The surface this nanobody covers is mostly a stretch of beta sheet, with hydrophobic side chains, a few polar and charged ones, and loops alongside. It belongs to the target, the bacterial addiction module toxin RelE.

Target sequence: MFTVEYSKPARKALKAMPRNSAKLIFEKIEALAVDPFAANNNVRKLTQHPGYRLRVGDWRVVYLVQEEALLIAVVRIASRGDVYQ

Starting nanobody: QVQLQESGGGLVQPGGSLRLSCAASGFKFKDAMMYWVRQAPEKGLEWVSTIFYKDSLKYYKDSVKGRFTVSRDNAKNTLYLQMNSLKPEDAAQYYCAKPRDDDGIVLLDNDDTYYRGQGTQVTVSS

Computed backbone of the complex, before any changes:
């Protein structure tokens, strides 16, 4: 199981969004942490930034995976349309 | 005042190597994710590599993986890019980039999200 860390911008976004949205994002990230490489139609690899994007409703979560450290680093959470290409 | 200064570019033959350096000042270097990006003539900026503030976490564009190595020396506030097995398509102006927020990210389509230096030119010719 992977450990999840949240960047300062990611934590700020979670505090600013509706509580139900934040709860759902936490649940989806914790599920991702069990096996971040499992097939998931809501995940895609980014091309102009390291890492991946997870879709949760109207929200997009940008995260990095370090397999050797068993670490998922969530670096940005934003509404759709703001996500790094 | 954030300052980034790239150096180490030059002219090499295909298959050659170069080591780029980026001298950084004006921020807590050890707390920042640092990026290498590049721009070929008449093309947009392209992400190359990122090193997390934990210097064991390194990420590469697929086309450079296995050939390029990013590293940092937090004591010297310096970012490095070792480029081996250089190809003509690697020719570009190379920039180091720092997110505006120390633990933020660089968005290449939004100049307000990052700082970069003047760049250093890498030319690969037969």
């Amino acid at each position: 199981m992977f450990t999840v860390e949240y960047s300062k911008p990611a934590r700020k976004a979670l505090k600013a969004m509706p509580r139900n949205s934040a709860k759902l994002i936490f649940e989806k990230i914790e599920a991702l942490a069990v096996d971040p490489f499992a097939a998931n139609n809501n995940v895609r690899k980014l091309t102009q930034h390291p890492g991946y994007r997870l879709r949760v409703g109207d929200w997009r979560v940008v995260y990095l995976v370090q397999e050797e450290a068993l670490l998922i680093a969530v670096v940005r959470i934003a509404s759709r349309g703001d996500v790094y290409q | 005042q954030v300052q980034l200064q790239e150096s180490g570019g030059g002219l090499v033959q295909p298959g050659g190597s170069l080591r780029l350096s980026c001298a950084a000042s004006g921020f807590k270097f050890k707390d920042a994710m640092m990026y290498w990006v590049r721009q070929a003539p008449e093309k947009g900026l392209e992400w190359v590599s990122t090193i997390f503030y934990k210097d064991s976490l390194k990420y590469y564009k697929d086309s450079v993986k296995g050939r390029f190595t990013v590293s940092r020396d937090n004591a010297k506030n310096t970012l490095y890019l070792q480029m081996n097995s250089l190809k003509p398509e690697d020719a570009a102006q190379y920039y180091c980039a720092k997110p505006r927020d120390d633990d933020g990210i660089v968005l290449l389509d939004n100049d307000d999200t990052y700082y970069r230096g003047q760049g250093t030119q890498v030319t690969v010719s037969s």

Numbering runs sequentially along each chain and follows no antibody scheme. At the start, the binder's Y35 and W47 meet the target loop from Q48 to P50, its CDR2 loop lies across target L64 and Q66, and its CDR3 loop reaches target P9 and R76. Each trial mutates the best design so far, called the reference. All structures and binding effects here come from computation, and it would take experiments to confirm them.

What does L108F do in the binder's CDR3?

Prediction: It comes out far behind. The leucine only grazes target Q48, yet with phenylalanine the nanobody has no reliable placement on RelE. So light a contact does not explain the loss, though a bulky ring might disturb the shape of CDR3.

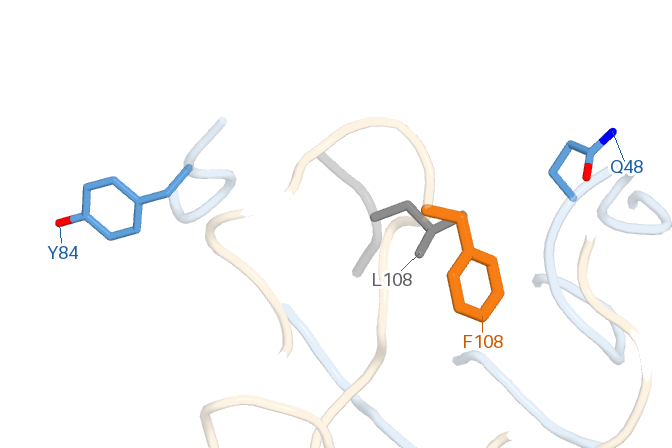
L108F near target Q48 and Y84, with the old side chain in gray, the new one in orange and target residues in blue. Dashes in these pictures mark polar contacts in a single prediction; the text goes by what most predictions agree on, which may be fewer bonds.

What about D109E, one position along?

Prediction: The predicted effect is positive, and this design becomes the reference. The aspartate brushes target Q85, while the longer glutamate keeps the charge and has no lasting contact with RelE. The contacts leave the gain unexplained.

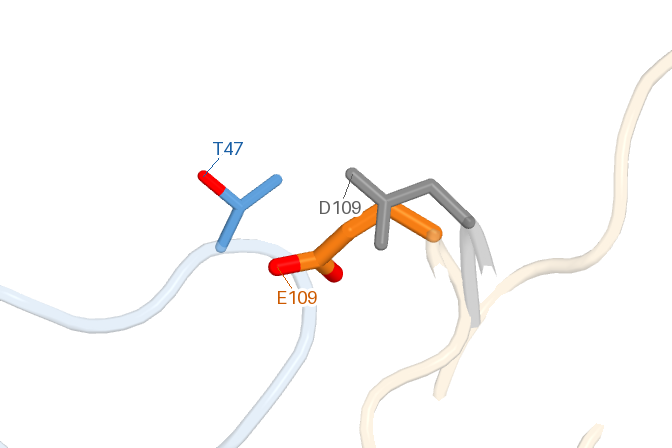
D109E near target T47, with the old binder laid onto the new pose.

How does D103N, which removes a charge from CDR3, fare?

Prediction: It is predicted to bind better and joins D109E in the reference. The aspartate rests against target P9, whereas the asparagine skims P9, V75 and R76. No firm new contact appears, but a neutral side chain may sit more comfortably by this partly hydrophobic patch.

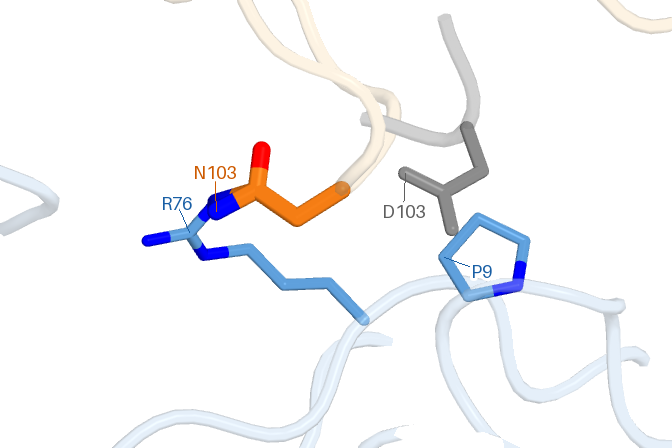
D103N beside target P9 and R76, with the old binder superimposed on the new pose.

What happens when Y35F in CDR1 is paired with N103D?

Prediction: The pair falls far behind, with no dependable bound structure. Binder Y35 lies against target H49 and hydrogen bonds to it, and phenylalanine lacks the hydroxyl for that bond. N103D only swaps a lightly touching asparagine for the aspartate that earlier designs tolerate, so the missing hydroxyl is the likelier reason the pose is lost.

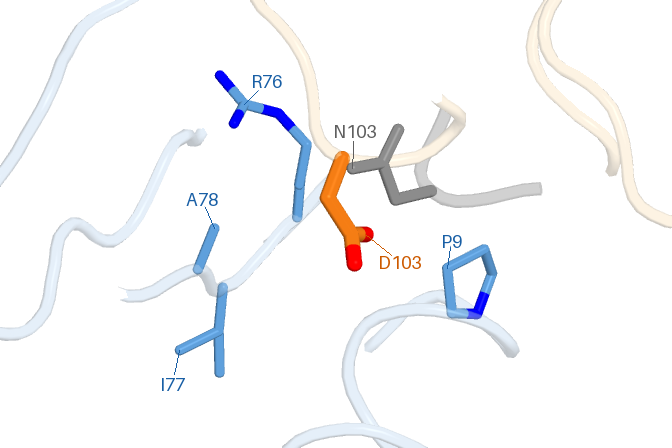
The N103D half of the pair, with target P9, R76, I77 and A78.

How does a polar side chain do at binder position 108, with L108Q?

Prediction: This variant is predicted to bind far worse. An amide replaces the leucine that brushes target Q48, and no convincing complex forms in the model. Leucine's hydrophobic character may matter here as well as its shape.

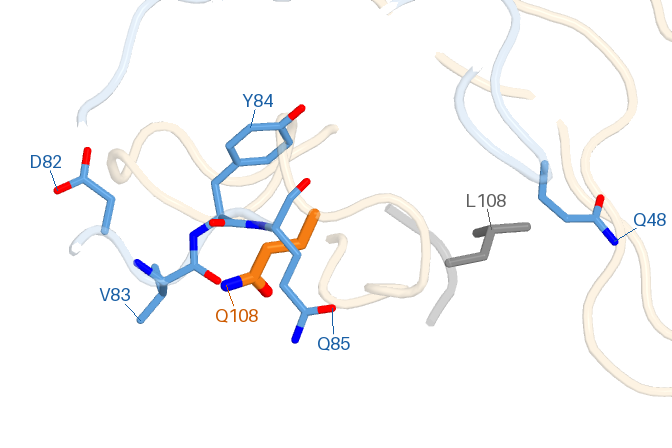
L108Q laid onto the earlier design's pose, near target Q48 and D82 to Q85.

And L108M, which keeps the position hydrophobic?

Prediction: It comes out behind, though by less than phenylalanine or glutamine. Methionine presses on target Q48 more fully than leucine does, and binder L45 gains a backbone hydrogen bond to the same residue. Since extra contact brings no benefit, the branched leucine may serve mainly to support the binder's own loop.

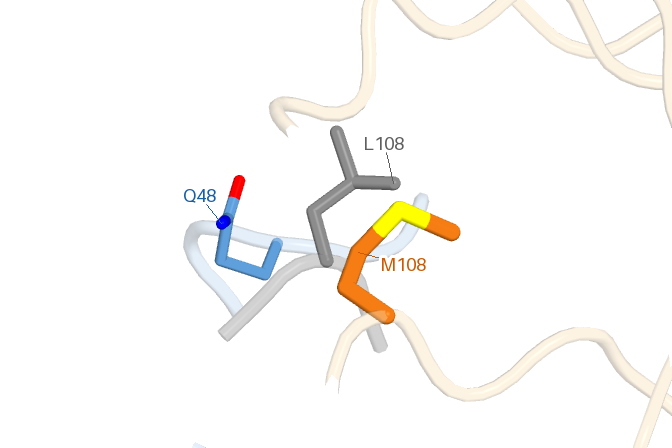
L108M next to target Q48.

What comes of combining Y35N in CDR1 with Y53K in CDR2?

Prediction: The predicted effect is strongly negative, and the binder's position becomes uncertain. Asparagine is probably too short to reproduce the ring contact and hydrogen bond with target H49. Lysine brings a positive charge to where binder Y53 skims target S7 and K8. Either mutation could be responsible.

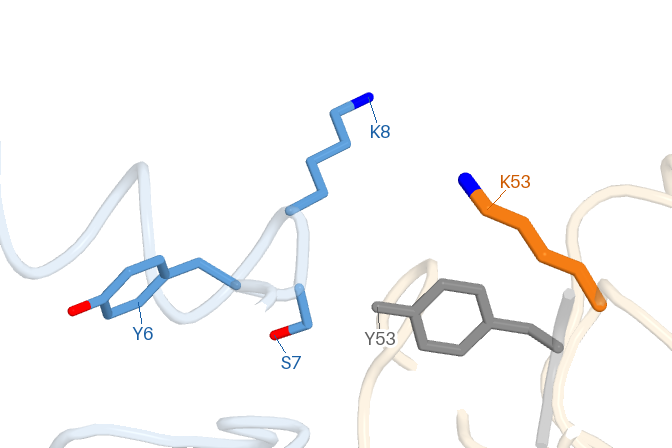
The Y53K half of the pair, with target Y6, S7 and K8.

What does Y53H do by itself?

Prediction: It is predicted to bind worse. The smaller ring gives up tyrosine's faint contact with target S7 and K8. Elsewhere, binder M33 comes off target V75 and binder I105 off target V62. Those hydrophobic losses may outweigh the gains, a backbone hydrogen bond from binder L45 to target Q48 and a salt bridge from binder D62 to target K45.

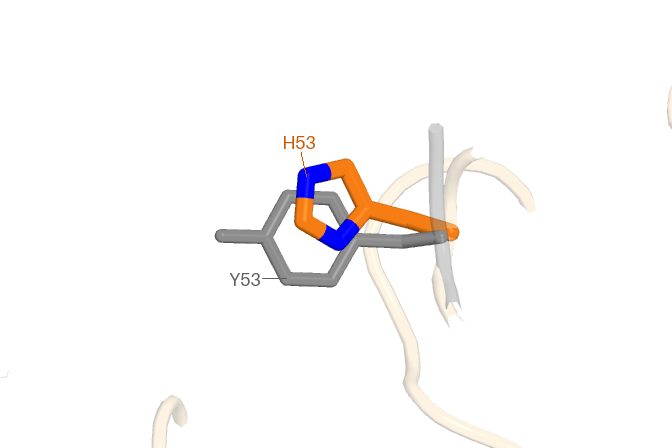
Y53H with the old binder laid onto the new pose and no target residue near enough to draw.

How does D101W, a large aromatic in CDR3, compare?

Prediction: It lands far behind the reference. The aspartate forms a salt bridge with target R76, which tryptophan trades for contact with target Y84. Binder L45 and L108 also gain contact with target Q48, but the charge pair appears to be worth more.

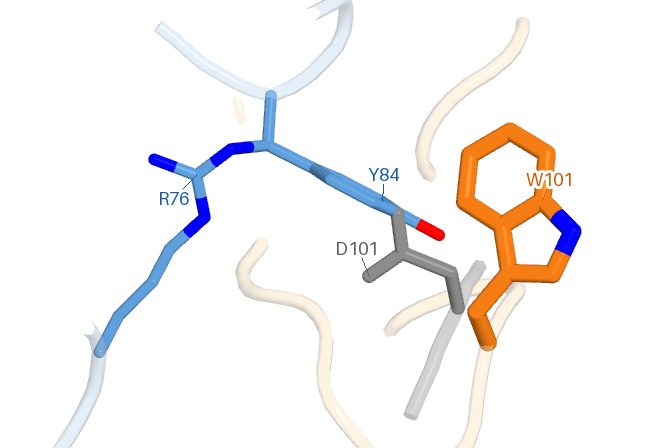
D101W with target R76 and Y84.

What about Y59N in CDR2?

Prediction: The predicted effect is negative. Tyrosine spans target P50 and L64. Asparagine keeps P50 and adds a hydrogen bond to target Q66, but it lets go of L64, which suggests that covering this hydrophobic spot counts for more than the new polar bond.

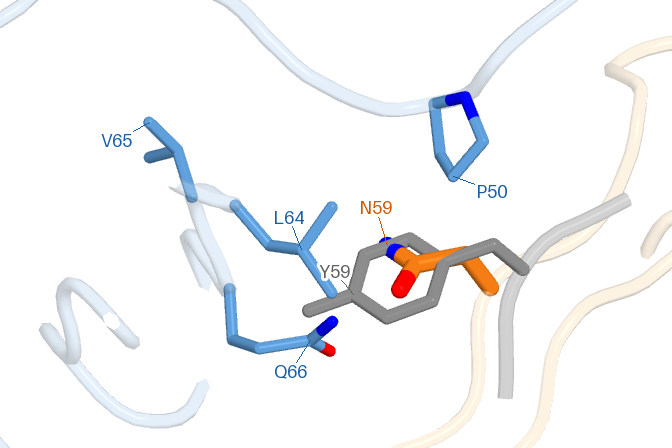
Y59N among target P50, L64, V65 and Q66.

What follows from enlarging a CDR3 hydrophobe with I105F?

Prediction: Binding is expected to be far worse. Isoleucine nestles against target H49, V62 and R76, and phenylalanine reaches V75 as well. However, the whole binder shifts, with its M33 leaving target V75 and its F52 leaving target A73. Although binder L45 and D62 pick up their polar links to target Q48 and K45, the ring seems too large for this site.

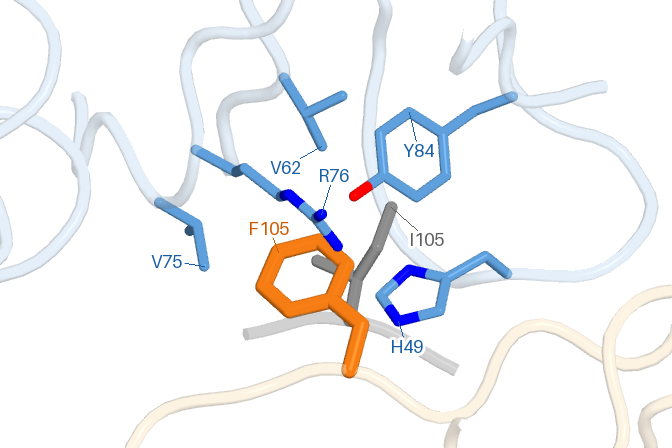
I105F among target H49, V62, V75, R76 and Y84.

How does D101E, a longer side chain with the same charge, perform?

Prediction: It comes out behind. Glutamate loses the salt bridge to target R76 and finds no stable partner. The surrounding changes match those of I105F, with binder M33 and F52 losing hydrophobic contacts while L45 and D62 gain polar ones. Aspartate's reach apparently matters along with its charge.

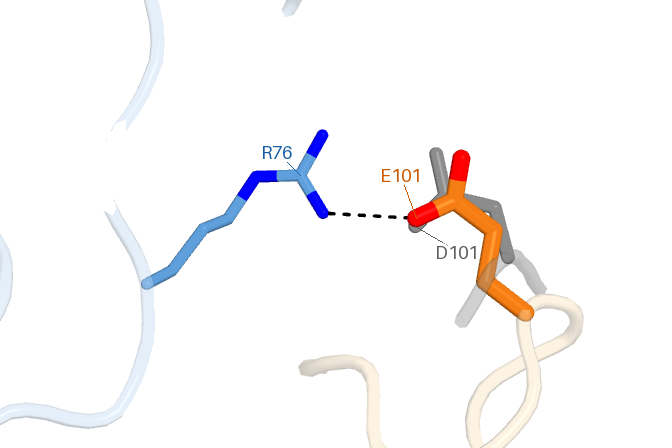
D101E with target R76.

What does Y35R do in CDR1?

Prediction: The predicted effect is large and negative. A flexible, charged side chain replaces the tyrosine at target H49, and no trustworthy pose emerges. Every variant lacking Y35 shares this result, suggesting that H49 is best met by both a ring and a hydroxyl.

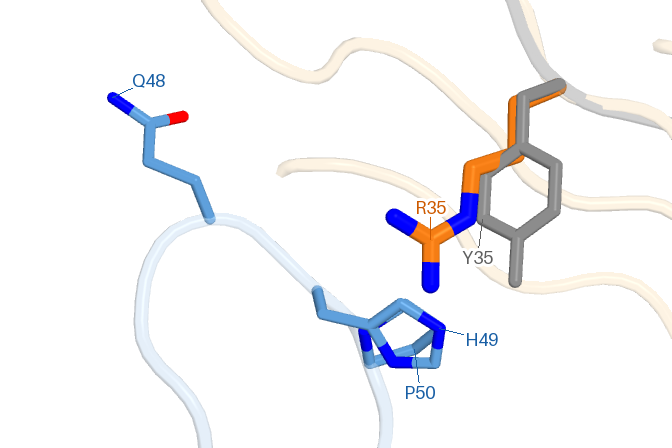
Y35R laid onto the earlier design's pose, beside target Q48, H49 and P50.

How do F52L in CDR2 and N103T in CDR3 work together?

Prediction: They come out far ahead, and both enter the reference. Leucine keeps phenylalanine's contact with target L64 but gives up A73 and V75. Where asparagine only skims the surface, threonine settles against target P9 and hydrogen bonds to R76, both through the backbone and by a side chain.

CDR2 also gains a hydrogen bond from Y53 to target E5, a backbone hydrogen bond from S56 to target Q66, and contact between Y59 and target V65. The smaller leucine may let CDR2 seat differently while threonine anchors CDR3, but this trial cannot divide the credit.

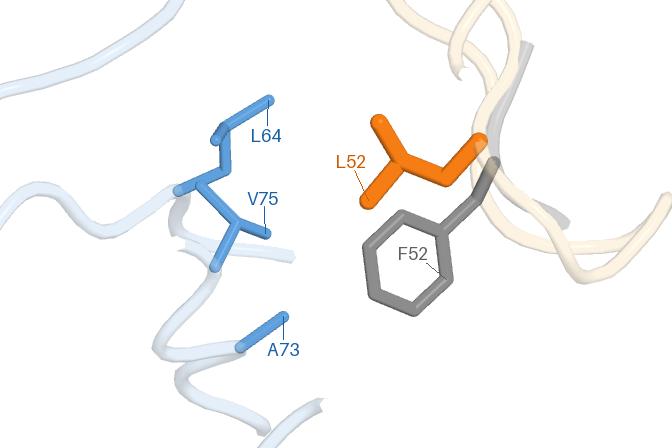
The F52L half of the pair, with target L64, A73 and V75.

What happens when L57V shortens a CDR2 side chain?

Prediction: The design is predicted to bind far worse. Valine still touches target Q66, as leucine does, but the hydrogen bonds from binder Y53 to target E5 and from binder S56 to Q66 disappear. Binder T113 also parts from target Y84. Leucine may help hold CDR2 in the position those bonds require.

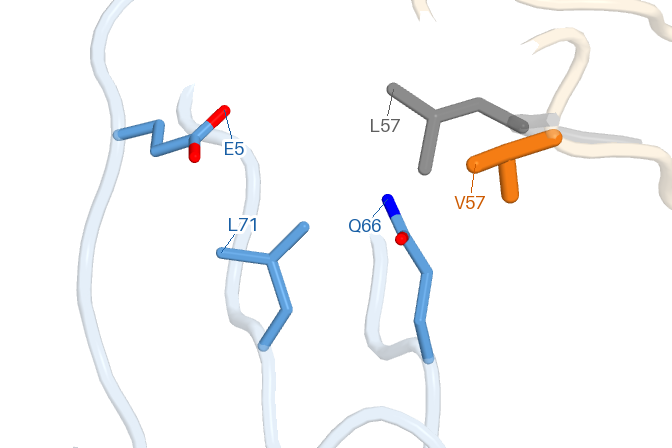
L57V with target E5, Q66 and L71.

What is the result of T50V in CDR2 together with G104Q in CDR3?

Prediction: Modelled binding is about unchanged, so the reference stays. Valine sits on target P50 just as threonine does, and glutamine reaches target P9 where glycine only grazes R76. Binder D31 gains a salt bridge to target K8, and binder L45 and D102 gain backbone hydrogen bonds to target Q48 and R76, respectively. In exchange, binder T103 loses its P9 contact and its side-chain bond to R76, and binder I105 leaves target H49. The changes seem to cancel.

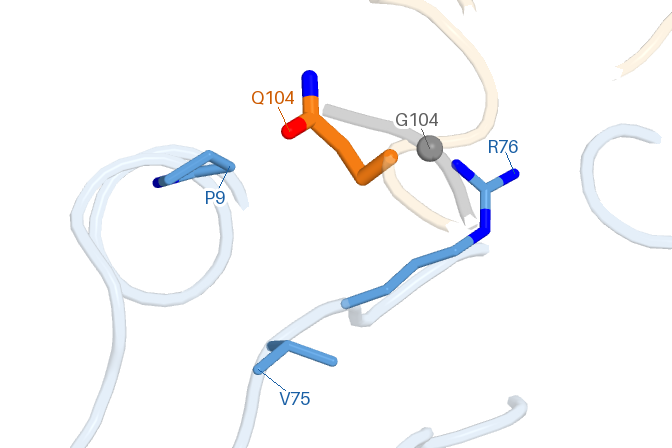
The G104Q half of the pair, with target P9, V75 and R76.

How does L107I, which moves the branch of a CDR3 side chain, fare?

Prediction: It comes out roughly level and is not carried forward. Both isomers lean on target Y84, so either shape seems to serve. A salt bridge from binder D31 to target K8 and a backbone hydrogen bond from binder L45 to target Q48 appear without evident benefit.

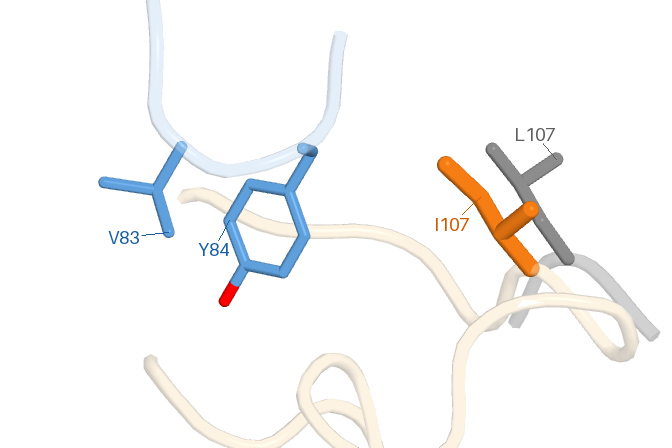
L107I beside target V83 and Y84.

The best design overall carries F52L, D103T and D109E relative to the start. It has a confidently modelled interface and is predicted to bind far better than the starting nanobody.

Final sequence: QVQLQESGGGLVQPGGSLRLSCAASGFKFKDAMMYWVRQAPEKGLEWVSTILYKDSLKYYKDSVKGRFTVSRDNAKNTLYLQMNSLKPEDAAQYYCAKPRDDTGIVLLENDDTYYRGQGTQVTVSS

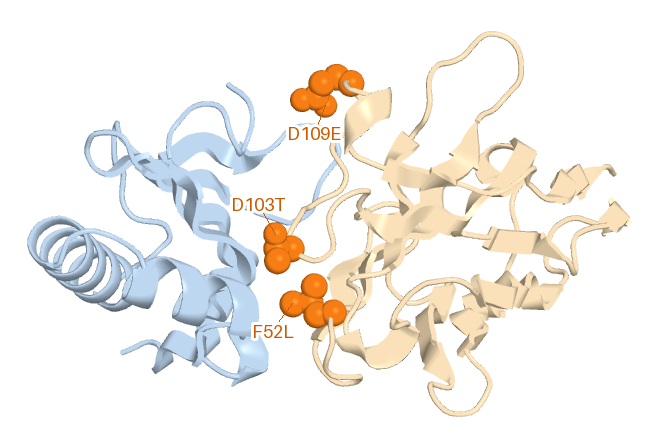
The whole final complex, with the target in pale blue, the binder in pale orange and the side chains that differ from the start as orange spheres.

For a binder to this face of RelE, the predictions favor aromatic cover of the target loop from Q48 to P50. Binder Y35 offers a ring and a hydroxyl to target H49, binder W47 lies along the loop, and binder Y59 stretches from target P50 to L64. On the sheet they favor medium-sized aliphatic side chains, with binder I105 at target V62 and binder L57 at target Q66. They also favor binder L52 at target L64 in combination with a small, neutral T103 that hydrogen bonds to target R76. Binder Y53 and K54 supply polar partners for target E5.

Leucine at binder position 108 and glutamate at 109 are preferred for reasons the contacts do not reveal. Aspartate is preferred at 101, although its salt bridge to target R76 is not among the final design's contacts. The predictions argue against replacing Y35, placing large rings at 101, 105 or 108, and shrinking 53, 57 or 59. They also caution against trusting an added contact alone, since several variants gain one and still come out behind.